Redesigning a nanobody against RusA

The starting design is a nanobody of 113 residues, set against the bacterial crossover junction endodeoxyribonuclease RusA.

Target sequence: MNYEIFLPFPPTVNHYYVKSRRGIYISKKGRQFREKVADSINEQLPGVVIGDDDRLKVSVTLHPMDKRKRDVDNYNKALLDAITHAGLWGDDSQVDQLFNYRGEIVKGGMCVVKIEPAEEIKSKFG

Starting nanobody: QVQLVESGGGLVQPGRSLRLSCAASGYDFRRNYHAWYRQAPGKQRELVASIISSSFIYYADSVKGRFTISRDNGKNTVYLQMNSLKPEDTAVYYCNVTPRDYWGQGTQVTVSS

Computed backbone of the complex, before any changes:
């Protein structure tokens, strides 16, 4: 299987979750992001569900809306959680390989997520 | 073969409305995102609006609140509803699909008294 999906630019993990006295919860920004991700996936890949036993290679290209400095790996928790919540795969623990890329600026911001079968590991330490 | 056919352009008075349509064929419509661009004489082509999903839409500042992009996945058609038209909206409007990067032939919109 090979999928390429276009999703909204994710919030950072710190904006996705909220600390409270009873634990950590999804923020309002996080819930809005989840909804937009679910809608995007349902429209681009209607009826697609990746099997729970599939091991995945996920490539994330971030296209920010402006030139502000950003660490490319600050968005993975929010993004993978939202994809899991949308039901495209069973659990983000299925992701064996995760690649992060910095893309060109795009008006409005967005990201491209490619999902492929995980590659065979050539070394036990690699 | 990929085809994008725009329609719905015309000559209208300021303050009136037009609805542009882009009929698409030859590719997996749902797995691509769509945009409207426009080009006025002597100017560079500019992005007007793009739609990745019903919940993920971008508008240029110059058209926010006046233009609405939408699509019908059952008809493989993208729409641009243009309300409160102004003379500066005069341009050829082009439909675009990405990542395939195909363009239609364009439809002329002229807003004049």
């Amino acid at each position: 299987m090979n999928y390429e999906i276009f999703l909204p630019f994710p919030p950072t993990v710190n904006h996705y979750y909220v600390k409270s006295r009873r634990g950590i919860y999804i923020s309002k920004k996080g819930r809005q992001f989840r909804e937009k991700v679910a809608d995007s996936i349902n429209e681009q890949l209607p009826g697609v569900v990746i099997g729970d036993d599939d091991r995945l290679k996920v490539s994330v290209t971030l296209h920010p809306m402006d030139k502000r400095k950003r660490d490319v790996d600050n968005y993975n928790k929010a993004l993978l959680d939202a994809i899991t919540h949308a039901g495209l795969w069973g659990d983000d623990s299925q992701v064996d390989q995760l690649f992060n890329y910095r893309g060109e600026i795009v008006k409005g911001g967005m990201c491209v997520v490619k999902i492929e079968p995980a590659e065979e590991i050539k070394s036990k330490f690699g | 073969q990929v085809q994008l056919v725009e329609s719905g352009g015309g000559l209208v008075q300021p303050g009136r409305s037009l609805r542009l349509s882009c009929a698409a064929s030859g590719y997996d419509f749902r797995r691509n995102y769509h945009a409207w661009y426009r080009q006025a004489p002597g100017k560079q082509r500019e992005l007007v609006a793009s739609i990745i999903s019903s919940s993920f839409i971008y508008y240029a500042d110059s058209v926010k609140g006046r233009f609405t992009i939408s699509r019908d996945n059952g008809k493989n058609t993208v729409y641009l509803q243009m309300n409160s038209l102004k003379p500066e909206d005069t341009a050829v409007y082009y439909c675009n699909v990405t990542p395939r990067d195909y363009w239609g032939q364009g439809t002329q919109v002229t807003v004049s008294s």

Residues are numbered sequentially along each chain, with no antibody numbering scheme. All structures and binding effects described here are predicted by computation, and none has been measured.

The nanobody's CDR2 spans much of the site. Its S53, S54 and S55 hydrogen-bond to S40, E43 and D39 on a target helix, and framework R71 adds a salt bridge to the same E43. Binder F56 rests on target L7, P8 and M110, while Y58 lies against the target loop at K107 and G108. Binder Y33, I52 and P99 gather around F6 on a target strand. In CDR1, R30 and R31 touch target P46 and L45. Each round makes one replacement in the current lead, which at first is this design.

1. What does N32K do in CDR1? Predicted affinity falls sharply. Binder N32 has no steady contact with the target, yet with lysine there the nanobody cannot be placed reliably. The contacts do not explain this, though a long, charged side chain might disturb the loop's shape.

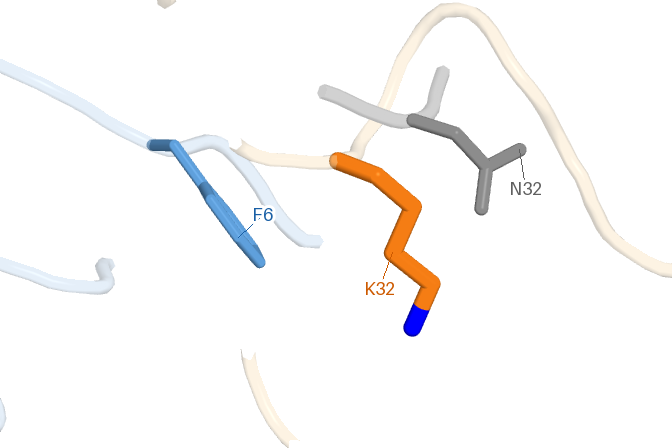
N32K near target F6, with the old side chain in gray, the new one in orange and the target's residues in blue. Each close-up shows one of several predicted models, with close polar atoms joined by dashes; some don't hold up in repeat predictions, and the text doesn't count them.

2. How does P99I fare in CDR3? Predicted affinity stays about level. Isoleucine keeps proline's contact with target F6 and also reaches H63. Binder R31 gains packing and a hydrogen bond with target Q44, the bond going to its backbone, and R100 forms a salt bridge with target E4, while S55 leaves target K36. The rearrangement brings no clear advantage, so proline stays.

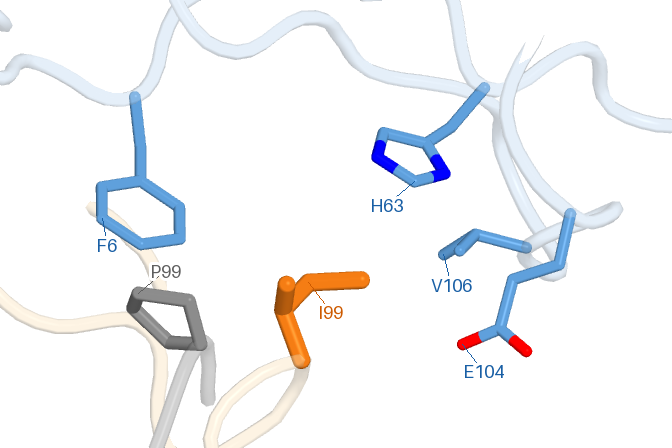
P99I with target F6, H63, E104 and V106, the old binder laid onto the new pose.

3. What happens with R31V in CDR1? Predicted affinity falls. The arginine lies against target L45, just past the helix, and the valine variant has no dependable pose. Valine is both shorter and uncharged, so either reach or polarity could be what is missing.

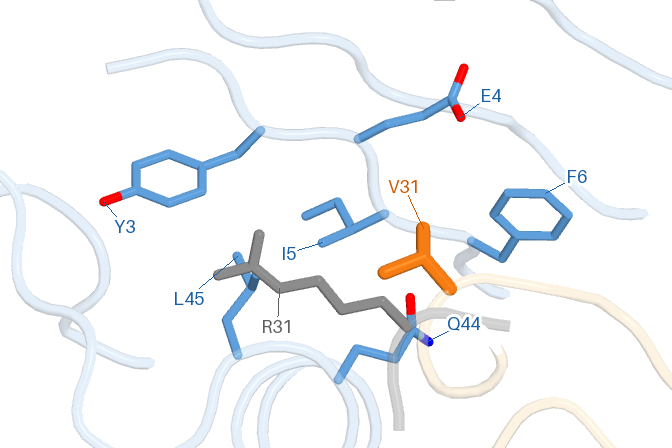
R31V beside target E4, F6, Q44 and L45.

4. What is the effect of Y58N in CDR2? There is a fall in predicted affinity, and the nanobody's placement becomes uncertain. Tyrosine covers target K107 and G108. A flat ring can rest on a lysine's carbon chain and on the backbone that glycine leaves exposed, and a small amide probably offers too little surface for that.

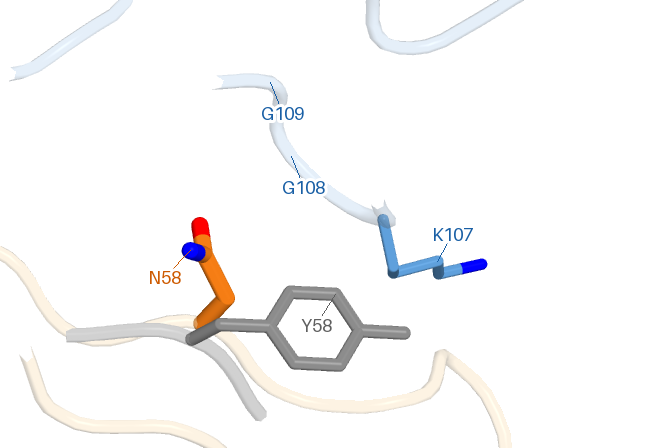
Y58N with target K107, G108 and G109.

5. And Y58M at the same position? Predicted affinity falls steeply, again without a trustworthy pose. Methionine is hydrophobic, but it is narrow and flexible. Nonpolar character alone seems insufficient to replace the ring against target K107 and G108.

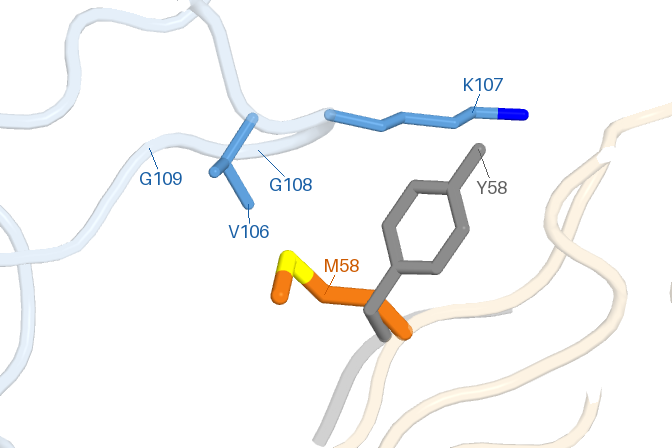
Y58M alongside the target loop from V106 to G109.

6. How does the interface respond to S53N? Predicted affinity drops a long way. Binder S53 sits against S40 on the target helix and hydrogen-bonds to it, whereas the asparagine variant finds no settled position. An amide can also make hydrogen bonds, but it may need more room than this spot offers.

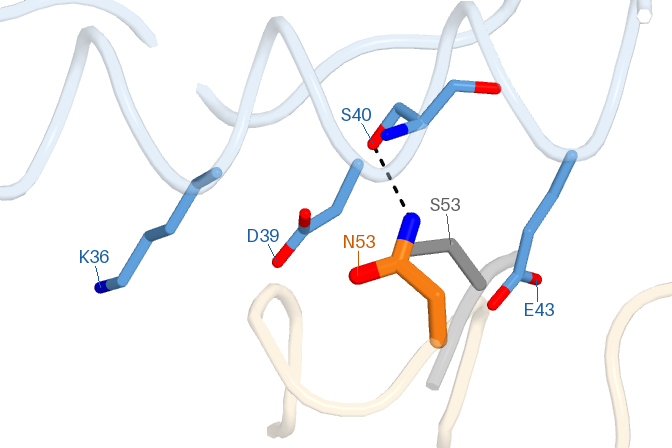
S53N facing target K36, D39, S40 and E43.

7. What about S54P, one residue along? Predicted affinity is essentially unchanged. Serine hydrogen-bonds to target E43 through both side chain and backbone. Proline has neither a hydroxyl nor a backbone NH, and only grazes target D39 and E43. However, binder S53 and the backbone of S55 gain hydrogen bonds to D39, which may compensate, even as S55 loses touch with target K36. The current lead keeps its serine.

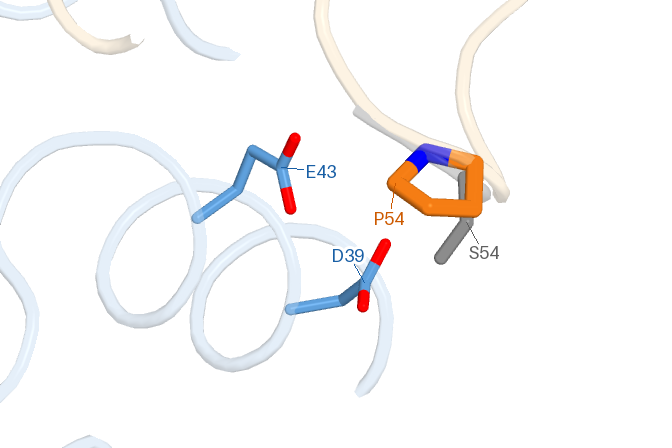
S54P next to target D39 and E43.

8. What follows from R30Q in CDR1? A large fall in predicted affinity. The arginine rests on target P46, and with glutamine no convincing pose emerges. Glutamine is shorter and neutral, so it may give up both packing and a general attraction to the acidic target helix nearby.

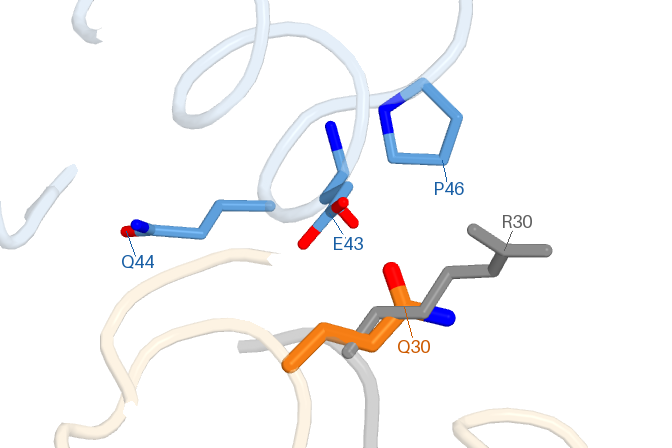
R30Q with target E43, Q44 and P46.

9. How does S53Q compare with the current lead? Its predicted affinity is much lower. The serine's close contact with target S40 gives way to a complex of uncertain geometry. Both amides tried here are larger than serine and have the same effect, which suggests that space against the helix is tight.

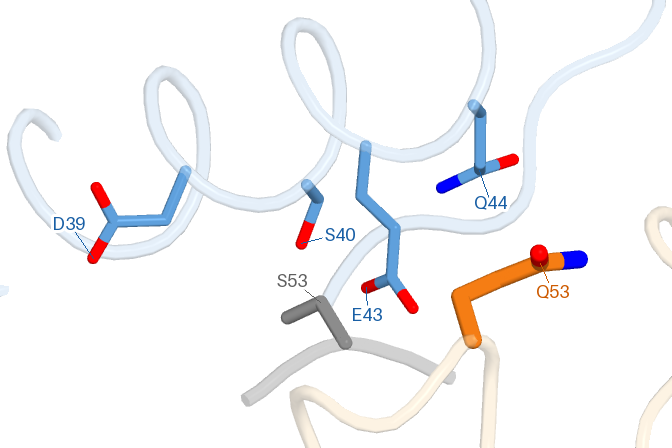
S53Q beside target D39, S40, E43 and Q44.

10. What comes of I52G in CDR2? Predicted affinity falls heavily, and the nanobody has no reliable placement. Isoleucine presses against the ring of target F6. Glycine removes that side chain altogether, probably leaving a hollow in the hydrophobic contact and loosening the loop.

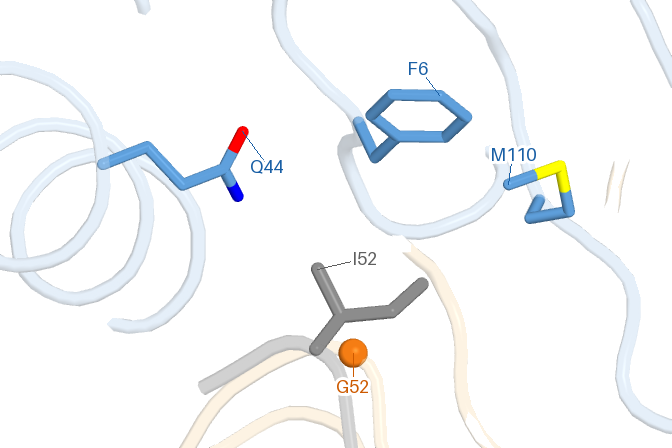
I52G with target F6, Q44 and M110.

11. And what of I52Q? Here too predicted affinity falls far, with the pose left in doubt. Glutamine has bulk, but it puts a polar amide where isoleucine meets target F6. The position appears to need a nonpolar surface as well as volume.

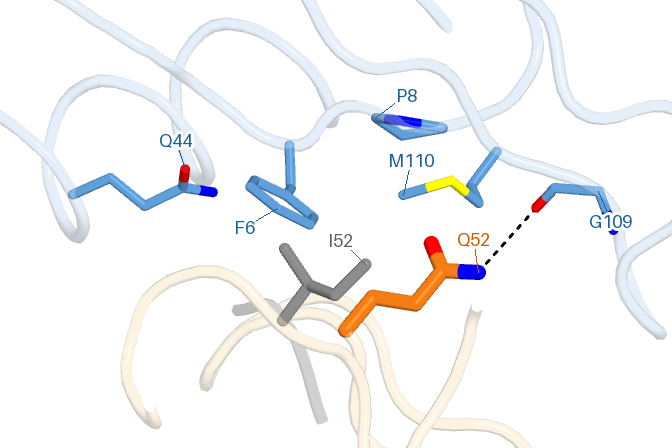
I52Q among target F6, P8, Q44 and M110.

12. What does F56W do in CDR2? It brings a steep fall in predicted affinity. Phenylalanine lies on target L7, P8 and M110, while the tryptophan variant cannot be positioned with confidence. The larger double ring may be too much for the space between those residues and the target helix.

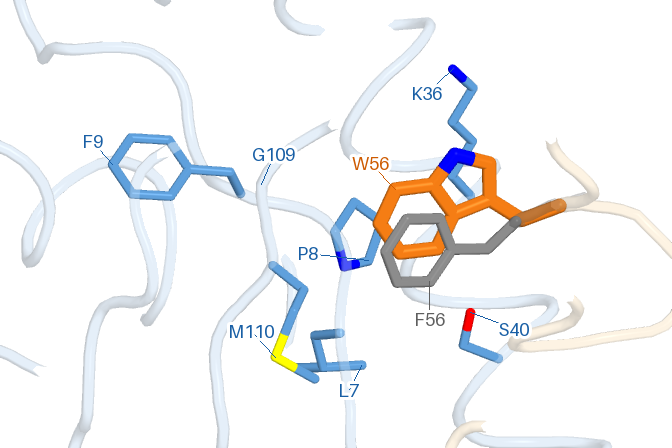
F56W with target L7, P8, K36, S40 and M110.

13. How does Y58Q turn out? Predicted affinity falls markedly, and no clear pose remains. Glutamine is longer than the asparagine tried earlier, but it likewise lacks the flat face that tyrosine lays on target K107 and G108. Reach and polarity do not seem to stand in for the ring.

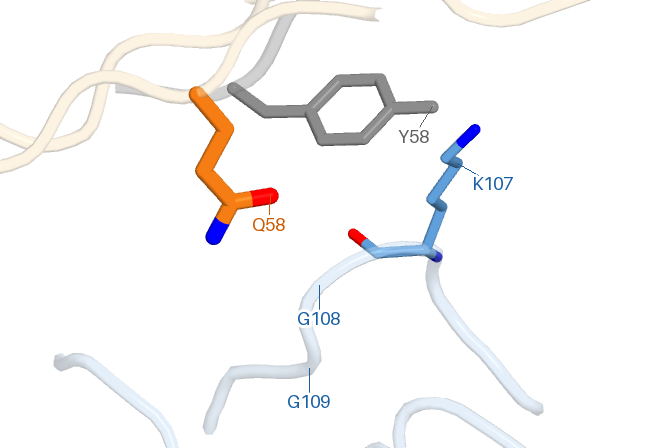
Y58Q next to target K107, G108 and G109.

14. What happens with T98G in CDR3? Predicted affinity rises. Threonine only brushes target F6, and glycine has no lasting contact with the target, so contacts at this position do not account for the gain. Glycine may let the short CDR3 take a more suitable shape. T98G enters the current lead.

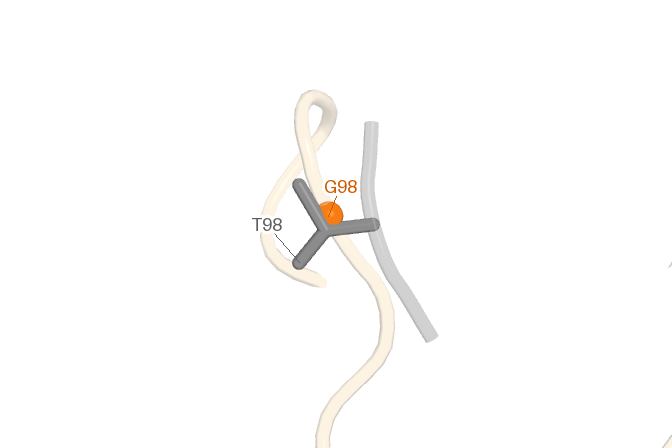
T98G, with no target residue close enough to be drawn.

15. What is the effect of F56S? Predicted affinity rises, and the replacement is kept. Serine gives up phenylalanine's packing on target L7, P8 and M110 and only skims P8, K36 and S40. CDR1 meanwhile gains contacts: R30 with target E43, R31 with Q44 and N32 with F6. Binder I52 loses target M110, S55 loses K36, and R71 loses its salt bridge to E43. Together with the tryptophan result, this suggests that bulk at position 56 hinders the nanobody's seating, although only serine is tested alongside T98G.

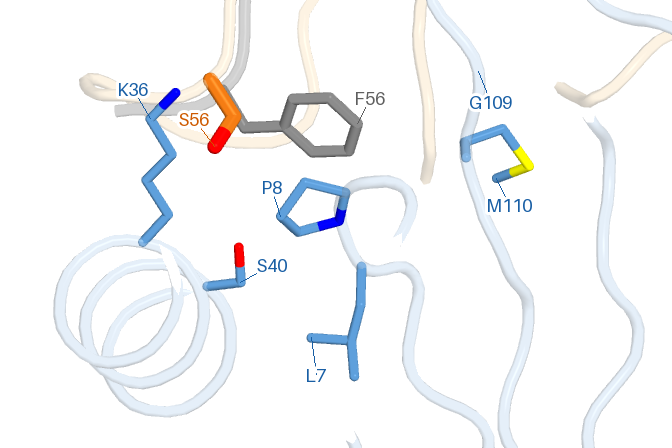
F56S with target L7, P8, K36, S40 and M110.

16. How does R31L fare on the T98G/F56S design? Predicted affinity falls. Leucine touches target Q44 and L45 just as arginine does, but binder R30 loses its contact with target E43, and N32 its contact with F6. Since valine also lowers predicted affinity, arginine's length or charged tip probably supplies something that these nonpolar side chains cannot.

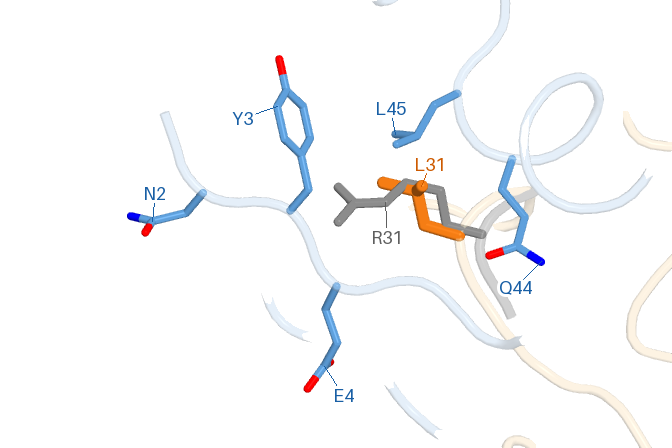
R31L beside target Y3, E4, Q44 and L45.

17. What does P99I do in this background? Predicted affinity rises, and the current lead becomes T98G/F56S/P99I. By now proline touches target F6, H63, M110 and V112. Isoleucine retains H63 and M110, leaves F6 and V112, and reaches E104, while binder N32 parts from target F6. The same replacement makes little difference in round 2, so its value seems to depend on T98G, F56S or both. A neighboring glycine might help isoleucine settle, but no variant tests that separately.

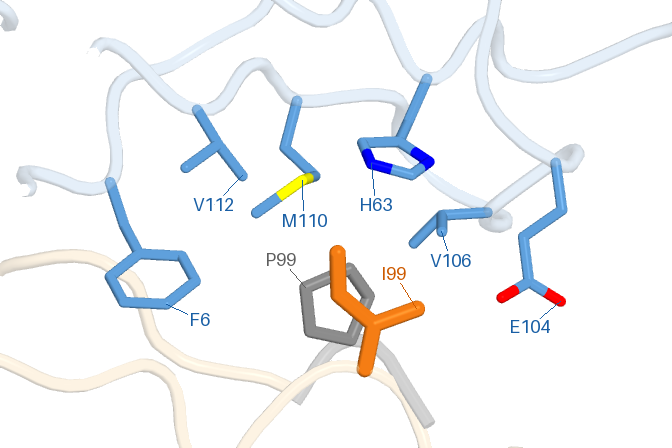
P99I among target F6, H63, E104, M110 and V112.

18. What results from I52P? Predicted affinity falls sharply, and the complex has no dependable arrangement. In the current lead, isoleucine contacts both F6 and L7 on the target strand. Proline is nonpolar, but it reaches less far and constrains the backbone. With glycine and glutamine, it points to a need for a projecting hydrophobic side chain here.

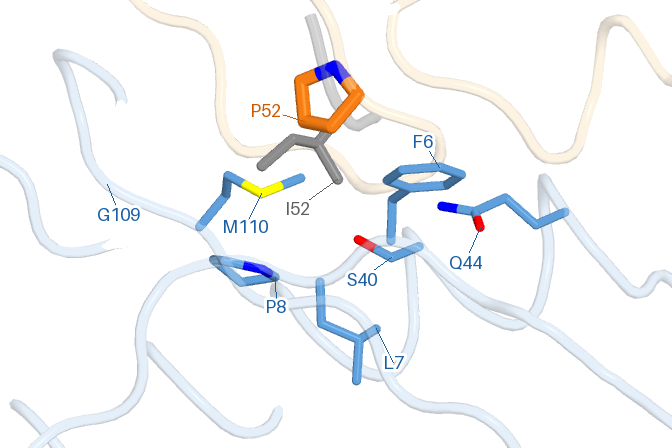
I52P with target F6, L7, P8 and M110, the variant laid onto the earlier design's pose.

19. What does Y58G do? Predicted affinity falls. Tyrosine still covers target K107 and G108, whereas glycine makes no sustained contact with the target. Every replacement tried here removes the ring and lowers predicted affinity, though the contacts do not show why methionine and glutamine cost more than asparagine and glycine.

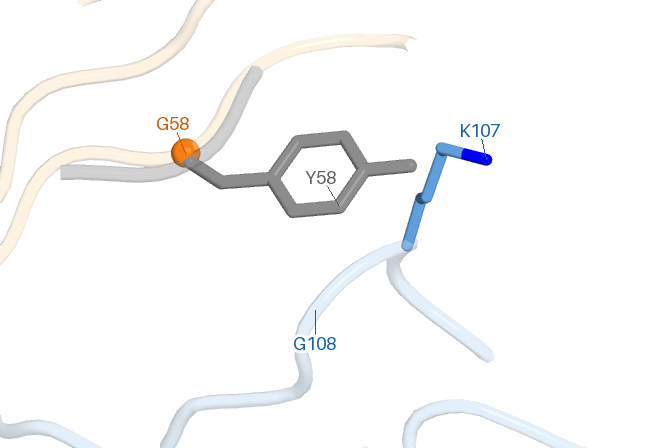
Y58G next to target K107 and G108.

The best design overall is T98G/F56S/P99I. Its predicted affinity is far above that of the starting nanobody, and its interface is modelled with confidence.

Final nanobody: QVQLVESGGGLVQPGRSLRLSCAASGYDFRRNYHAWYRQAPGKQRELVASIISSSSIYYADSVKGRFTISRDNGKNTVYLQMNSLKPEDTAVYYCNVGIRDYWGQGTQVTVSS

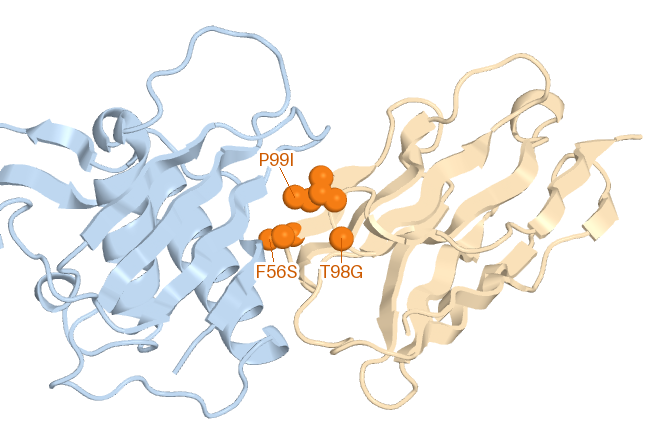
The whole final complex, with the target in pale blue, the binder in pale orange and the side chains that differ from the start as orange spheres.

What does this target want from a binder? The predictions favor hydrophobic cover for its strands. Binder I52 meets target F6 and L7, Y33 meets F6 and M110, and I99 meets H63, E104 and M110. Isoleucine is preferred at 52 over glycine, glutamine or proline, while at 99 it helps only in the design that already carries G98 and S56. Against the target loop at K107 and G108, the predictions favor the aromatic ring of binder Y58. Framework L47 also touches target K107, and R100 makes a salt bridge with target E104 and a hydrogen bond to the backbone of I105, though neither L47 nor R100 is varied here.

Along the target helix, the predictions favor a small side chain at binder position 53, where serine sits against S40. Binder S54 and S55 hydrogen-bond to target E43 and D39, although 54 tolerates proline. At the helix's end they favor arginine at both 30 and 31: R30 hydrogen-bonds to the backbone of target E43 and touches Q44 and P46, and R31 lies on Q44 and L45.

The changes to avoid, by these predictions, are glutamine at binder position 30, valine or leucine at 31, lysine at 32, an amide at 53, tryptophan at 56 and loss of the ring at 58. At 56 and 98 they favor small residues, serine and glycine, even though these touch the target less than the residues they replace.